# Mutating a nanobody against a minor tail protein

A tryptophan near the C-terminus of the target, a minor tail protein, offered a broad aromatic surface to a 122-residue nanobody. A structure prediction model supplied all structures and binding outcomes described here; none was measured.

Target sequence: MQRIDNVDELNTLPQFSVVQFRGLELGESRRLVWQLDGAWFAPGSDDFMYGYQFPQEAYPARVLWRPDQEA

Starting nanobody: QVQLQESGGGLVQAGGSLRLSCAASGSISSNNIMGWYRQAPGKEREFVATILSAERTLYADSVKGRFTISRDNAKNTVYLQMNSLKPEDTAVYYCAVFVEEDSDYNDVTVYWGQGTQVTVSS

Predicted starting complex, target first:
């Protein structure tokens, strides 16, 4: 499972990748799982994030799924 | 632990429609991402659609306008309505759910169904 340590690595992920960040407190609940579709979207919230907007404490992230399977 | 059961696959002629269902057993919430992926012979598994909420759905470019994902939270069931089917849509379709497993927020498990075959003939 691929580890993402910073925004430069995050920006290499292809469209529709799904990642787990360390929890972000957005409103009353944490948002762990995000999916990329132009921006990052989390369930149960209207919030979206561009990659540069994730704070340093959200890393490391883990890739839960991605379309590209090359080594 | 979560188990997923897909149904609704089959053989259909190009231009036809199918509706897939995926029922989840176990505790999941409306805040867990559920979705559909597919794998054709000799190819990697590819993203088809996910539903993040009633108002937020994501689709692969190749299926936009033809496929619709929906979810019945009371039944823990996700659906994929597939219209205007093409031979290129032939694949095993897998249901998935992303489930948070512990309170430290660093452990998410992806659960997969066994898959249902969709075959679109020309």
């Amino acid at each position: 499972m691929q580890r993402i340590d910073n925004v430069d690595e995050l920006n290499t992920l292809p469209q529709f990748s799904v990642v787990q960040f360390r929890g972000l407190e957005l409103g009353e609940s944490r948002r762990l799982v995000w999916q990329l579709d132009g921006a990052w979207f989390a369930p149960g919230s209207d919030d979206f994030m561009y990659g540069y907007q994730f704070p340093q404490e959200a890393y490391p992230a883990r890739v839960l799924w991605r379309p590209d399977q090359e080594a | 632990q979560v188990q997923l059961q897909e149904s609704g696959g089959g053989l259909v002629q190009a231009g036809g429609s199918l509706r897939l269902s995926c029922a989840a057993s176990g505790s999941i919430s409306s805040n867990n991402i559920m979705g559909w992926y597919r794998q054709a012979p000799g190819k990697e598994r590819e993203f088809v659609a996910t539903i993040l909420s009633a108002e937020r759905t994501l689709y692969a470019d190749s299926v936009k306008g033809r496929f619709t994902i929906s979810r019945d939270n009371a039944k823990n069931t996700v659906y994929l309505q597939m219209n205007s089917l093409k031979p290129e849509d032939t694949a095993v379709y897998y249901c998935a759910v992303f489930v948070e497993e512990d309170s430290d927020y660093n452990d998410v498990t992806v659960y997969w169904g066994q898959g249902t075959q969709v075959t679109v003939s020309s």

Numbering is sequential along each chain, and residues belong to the nanobody unless labelled as the target's. Initially, framework residues Y37, F47 and W112 joined F98 of CDR3 around the tryptophan, target W65. CDR1 and CDR2 met the loop around target P43, while CDR3 reached target L32. Each step mutated the running best, which began as this design.

1. N31Y, T50P and V108L together gave a far poorer predicted binder. N31 in CDR1 had grazed target P43 and G44, T50 in CDR2 had hydrogen-bonded to target Q35, and V108 in CDR3 had packed against target Q20, V33 and L64. Proline lacks threonine's hydroxyl and the other replacements add bulk, but without a reliable pose the cause remained open.

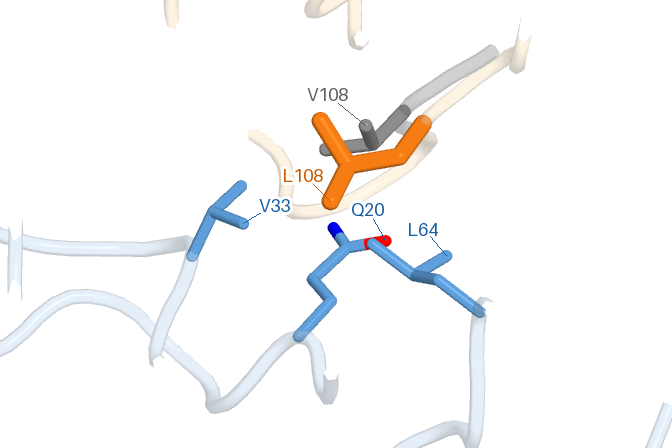
V108L overlaid on the earlier design's pose near target Q20, V33 and L64, with the old side chain gray, the new one orange and target residues blue. Throughout, dashed lines are the polar contacts of just the one model drawn; the description keeps to bonds found in a majority of the models.

2. L52S in CDR2 had a neutral predicted effect and was not kept. Leucine had covered target F41, A42 and P43, whereas the smaller serine reached only P43. T50 also lost its packing against target Q35. New contacts, from A54 to target G44 and S45 and from R56 to target D37, may have compensated.

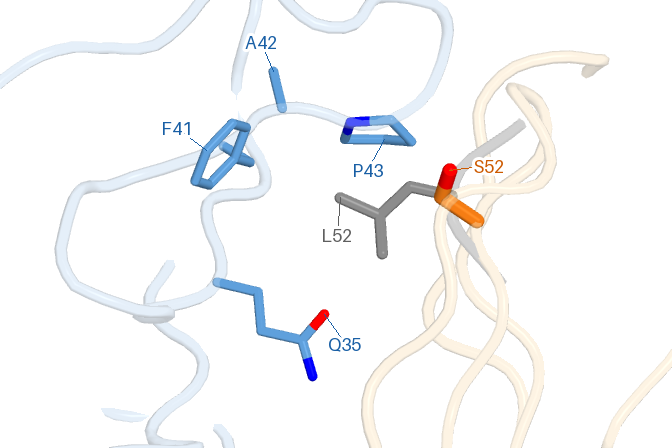
L52S with target Q35, F41, A42 and P43.

3. E101P in CDR3 produced a better predicted binder, which became the running best. Glutamate had made no lasting contact, while proline rested against target L32. Its nonpolar ring suits a leucine neighbour and may also have stiffened the loop.

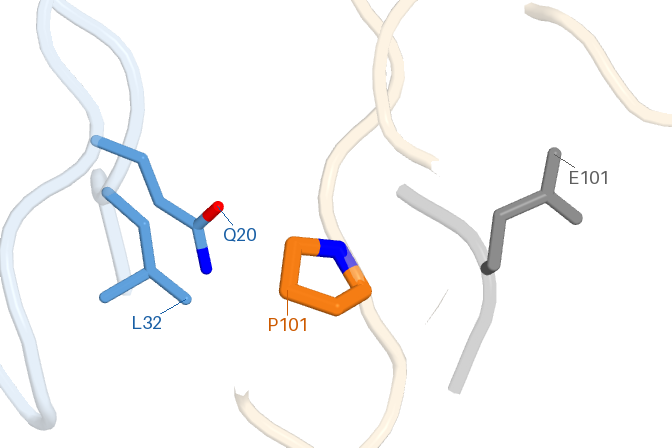
E101P with target Q20 and L32.

4. For R56Q with D102F, the predicted effect was strongly negative. R56 in CDR2 had lain against target F41, and D102 in CDR3 had had no regular partner. Glutamine may have been too short to replace arginine along the aromatic ring, but no dependable pose emerged to test this.

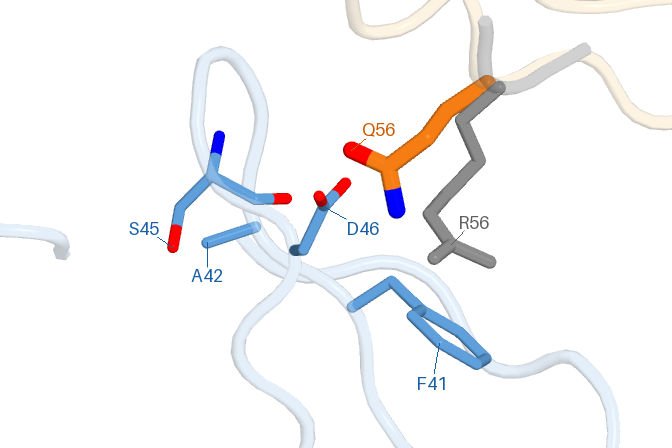
R56Q overlaid on the earlier design's pose near target F41, A42, S45 and D46.

5. Combining N31F, F98G and D102F made a much poorer predicted binder. F98 had packed against target V18, L64 and W65, whereas N31 had made only glancing contact and D102 nothing steady. Removing the ring from that hydrophobic patch was a plausible cause, although the pose was uncertain and two other residues had changed.

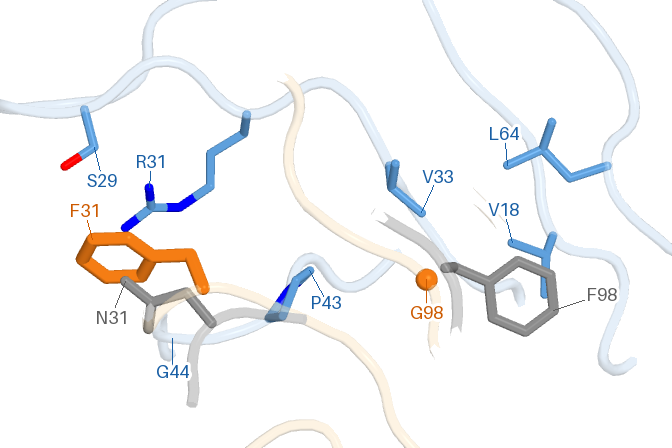
F98G and N31F with target V18, P43, G44 and L64.

6. E100Q in CDR3 left predicted binding about the same and was set aside. Glutamate had packed against target L32 and V33. Glutamine, whose amide can donate hydrogen bonds, kept the L32 contact and bonded to the backbone of target R30 and L32, without evident net benefit.

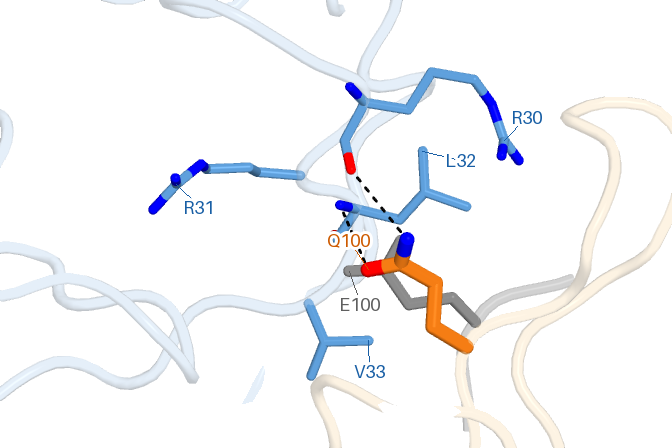
E100Q with target R30, R31, L32 and V33.

7. The predicted effect of R56E, F98L and D107E was sharply negative, and the model found no convincing pose. The mutations reversed the charge beside target F41, removed the aromatic ring beside target W65, and lengthened a CDR3 residue that had brushed target R62. Their contributions could not be separated.

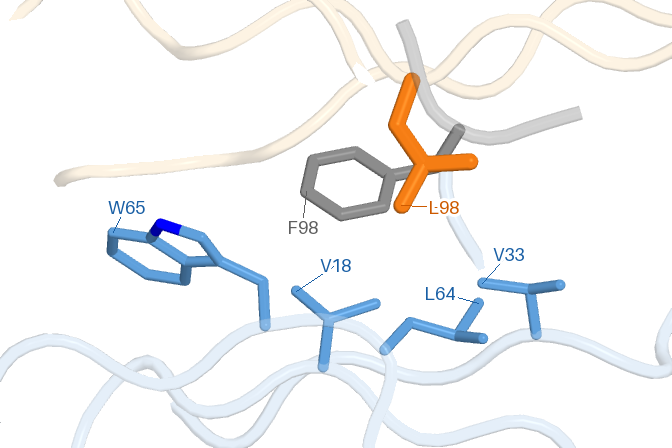
F98L with target V18, V33, L64 and W65.

8. E100K was neither a better nor a poorer predicted binder, so the running best stood. Lysine still packed against target L32, though no longer against target V33. Tolerance of the reversal suggested that charge mattered little at this position.

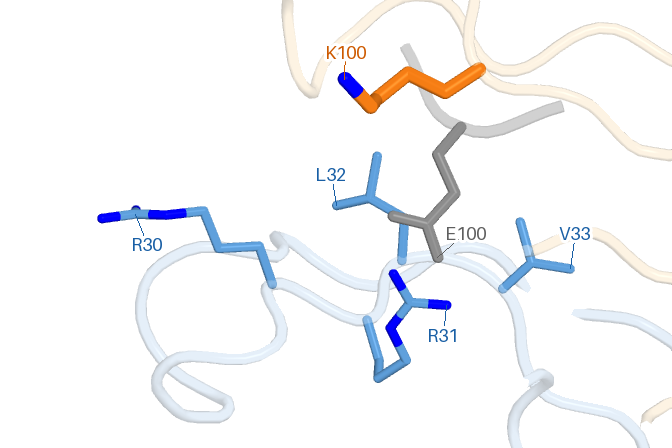
E100K with target R30, R31, L32 and V33.

9. L58A, P101D and Y105E had little combined predicted effect and were not retained. In CDR2, position 58 exchanged contacts with target Q35 and D37 for one with target F16. Aspartate at 101 lost touch with target L32, and CDR3 position 105 had no steady partner before or after. The contacts did not explain why giving up the proline cost nothing overall.

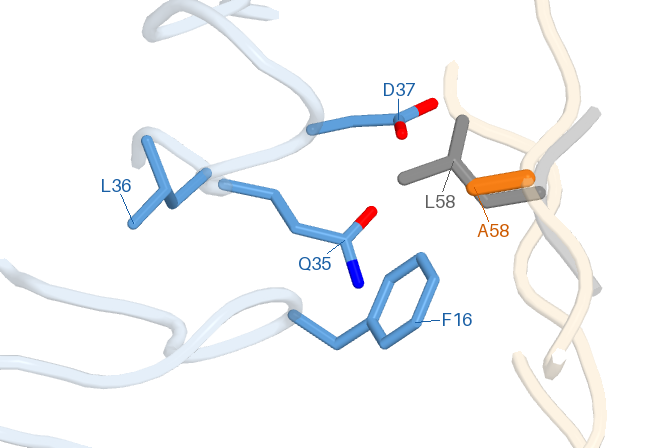
L58A with target F16, Q35, L36 and D37.

10. I33T with L52M yielded a far poorer predicted binder, with no trustworthy pose. I33 in CDR1 had packed against target V33 and P43, and L52 against target F41 and A42. Since position 52 had tolerated serine, suspicion fell on the smaller, more polar residue at 33, though methionine could have interfered too.

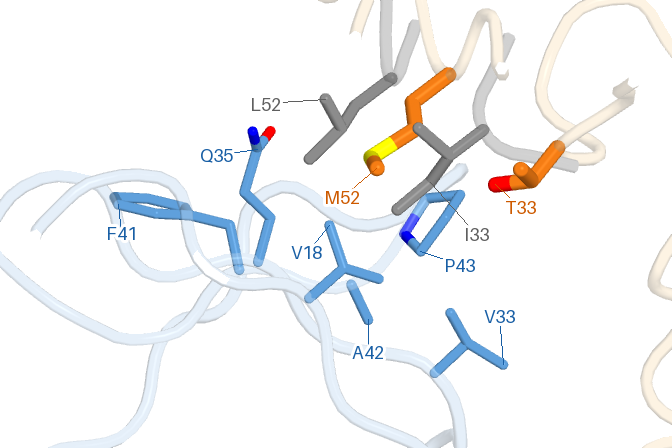
L52M and I33T with target V33, F41, A42 and P43.

11. S53G, Y59L and Y105N were roughly neutral in predicted effect and were left behind. In CDR2, position 53 stayed at the edge of the loop containing target G44, and position 59 still skimmed target F16. N105 gained only a faint contact with target R22. Such marginal contacts were consistent with little change.

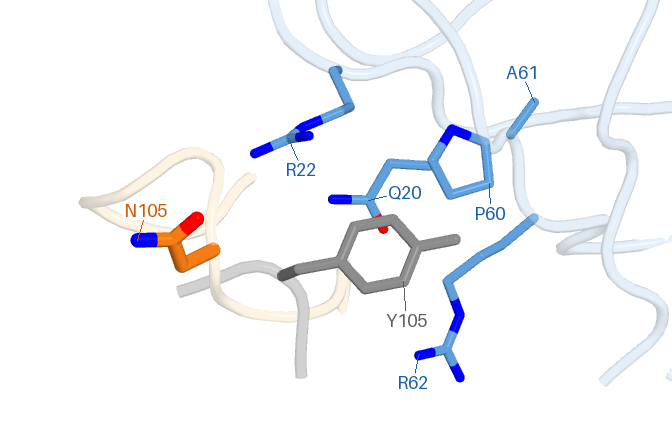
Y105N with target Q20, R22 and R62.

12. With N31D, L52T and E100Q, the predicted effect was positive, and all three entered the running best. D31 packed against target P43, which asparagine had only grazed, and T52 shifted from target F41 and A42 to P43. Q100 lay against target R30, R31 and V33 and hydrogen-bonded to the backbone of target L32 and V33. Elsewhere, R56 formed a salt bridge with target D37, A54 met target G44, and I33 gained packing against target Q35 as T50 lost it. E100Q alone had been neutral, so the gain probably needed one or both of its companions.

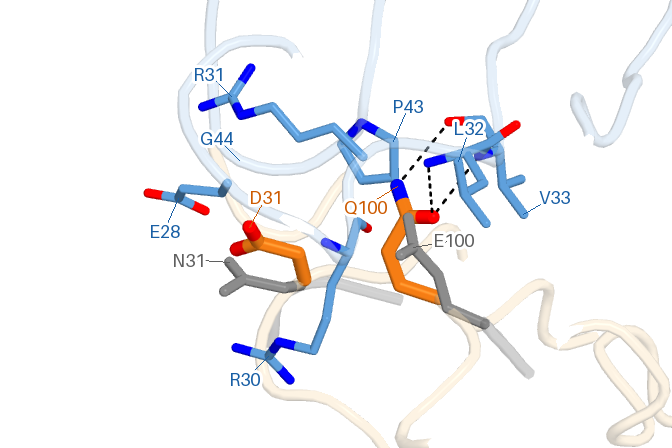
E100Q and N31D with target R30, R31, L32, V33 and P43.

13. Pairing S30D with F98G had a large negative predicted effect and left the pose unresolved. S30 in CDR1 had had no steady contact, while glycine at 98 again stripped the side chain from target V18, L64 and W65. This strengthened the case for F98 without isolating it.

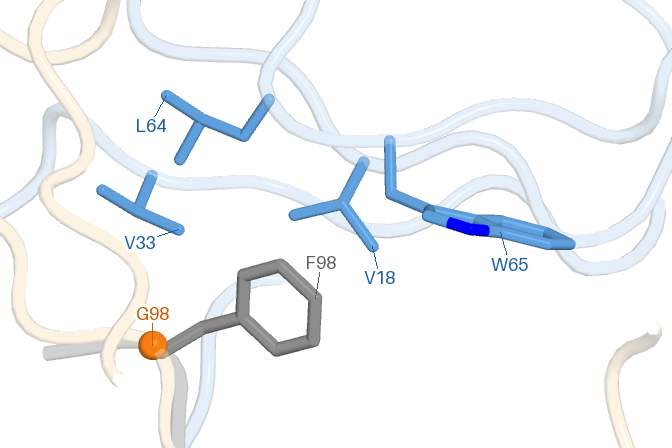
F98G overlaid on the earlier design's pose near target V18, V33, L64 and W65.

14. I33Q and Y105F gave a much poorer predicted binder that could not be placed reliably. I33 had packed against target Q35 and P43. In the running best, Y105 now lay along target Q20, F21 and R22, with backbone hydrogen bonds involving target Q20 and R62. Phenylalanine preserves the ring, so the polar replacement at 33 seemed the likelier cause.

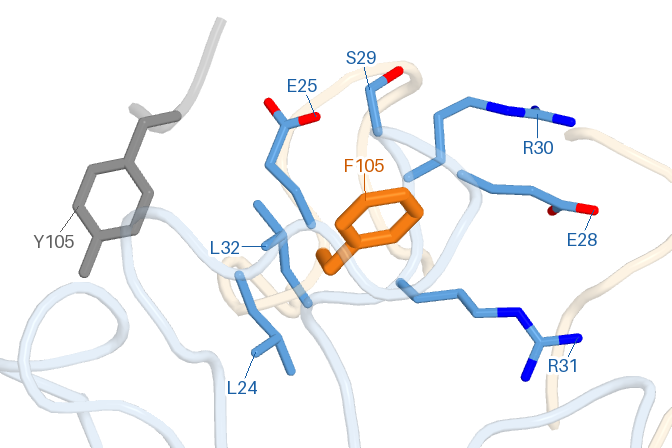
Y105F with target L24, E25, R30 and L32.

15. The variant carrying N32D, A54S and P101Y was a poorer predicted binder. CDR1 position 32 remained barely within reach of target P43, but S54 loosened the contact with target G44, Y101 only brushed target L32, and I33 lost target Q35. The larger replacements may have fitted these surfaces less closely.

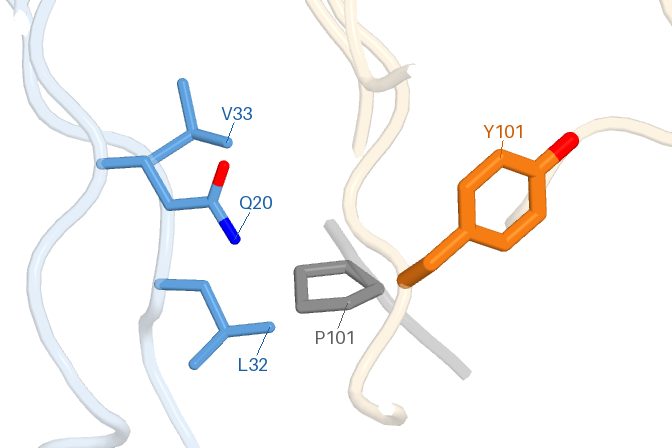
P101Y with target Q20, L32 and V33.

16. S53N with A54E had a positive predicted effect, and both joined the running best. N53 gave up serine's hydrogen bond to the backbone of target G44, but E54 bonded to the backbone of target G44 and S45, where alanine had merely packed. Q100 also gained packing and a backbone hydrogen bond at target P43. A carboxylate can accept bonds from exposed backbone amides, which may explain the pair's advantage.

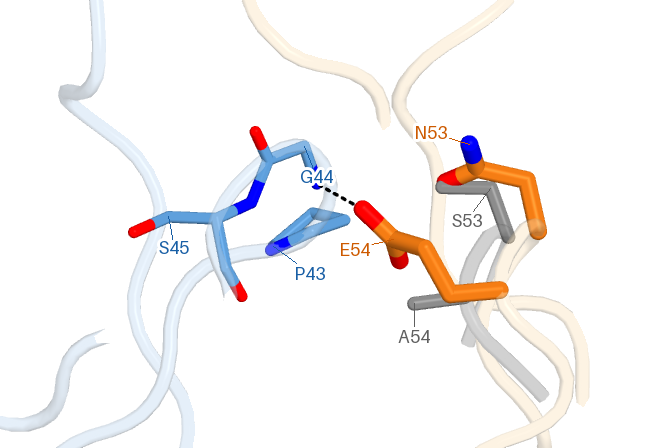
A54E and S53N with target P43, G44 and S45.

17. Y59V plus Y105M made no clear difference to predicted binding, and neither was kept. V59 lost a marginal contact with target F16. M105 retained packing against target R22 but lost tyrosine's contacts with target Q20, F21 and R62. Those contacts, though extensive, appeared dispensable.

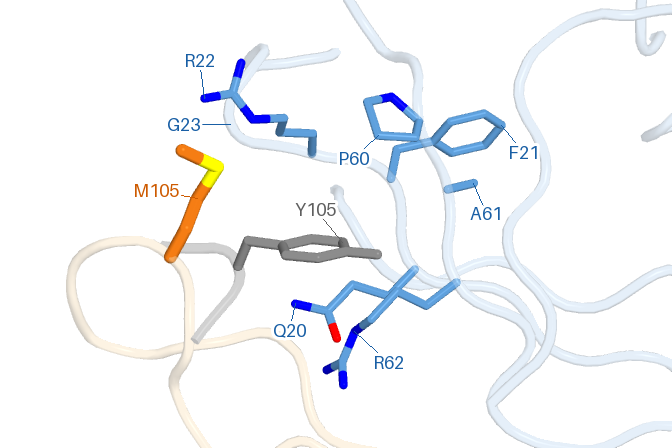
Y105M with target Q20, F21, R22 and R62.

18. For I33L with Y59T, the predicted effect was negative. Leucine packed against target Q35 instead of target P43, T59 still skimmed target F16, and Y105 lost its backbone hydrogen bond with target R62. Position 59 had tolerated other replacements, suggesting that isoleucine's shape mattered at 33 as well as its hydrophobicity.

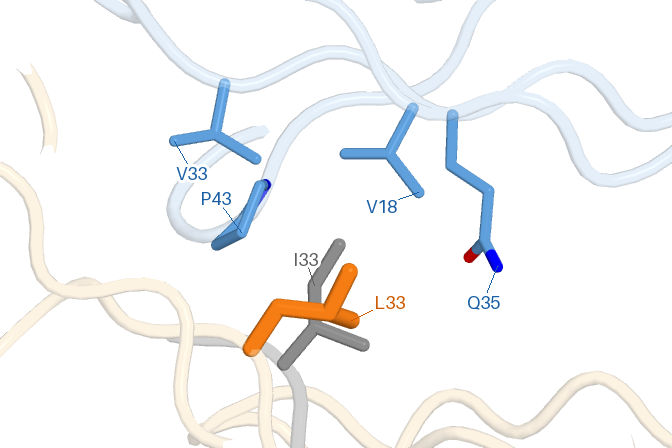
I33L with target V18, V33, Q35 and P43.

The best design overall came from step 16 and carried N31D, L52T, S53N, A54E, E100Q and E101P. It was a far better predicted binder than the starting nanobody, with a confidently modelled interface.

Final nanobody: QVQLQESGGGLVQAGGSLRLSCAASGSISSDNIMGWYRQAPGKEREFVATITNEERTLYADSVKGRFTISRDNAKNTVYLQMNSLKPEDTAVYYCAVFVQPDSDYNDVTVYWGQGTQVTVSS

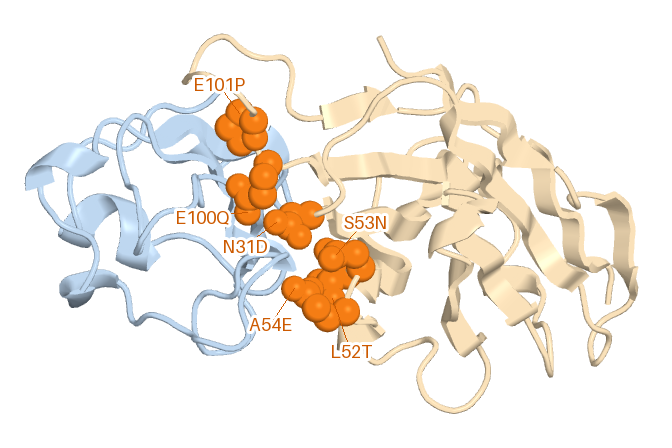
The whole final complex, with the target pale blue, the nanobody pale orange and side chains that differ from the start as orange spheres.

The predictions favored an aromatic core, with F98 against target V18, L64 and W65, surrounded by Y37, F47 and W112, which were never varied. They also favored isoleucine at 33 against target P43 and arginine at 56 beside target F41 and D37. Every variant that replaced I33, R56 or F98 was a poorer predicted binder, although each carried other mutations.

Around this core, the modelled gains came with proline at 101 against target L32 and with combinations that placed polar side chains along the target backbone, notably E54 at target G44 and S45 and Q100 at target L32, V33 and P43. Positions 52, 59 and 105 accepted several replacements. The predictions argued chiefly against shrinking the ring at 98, reshaping or adding polarity to position 33, and removing the positive charge at 56.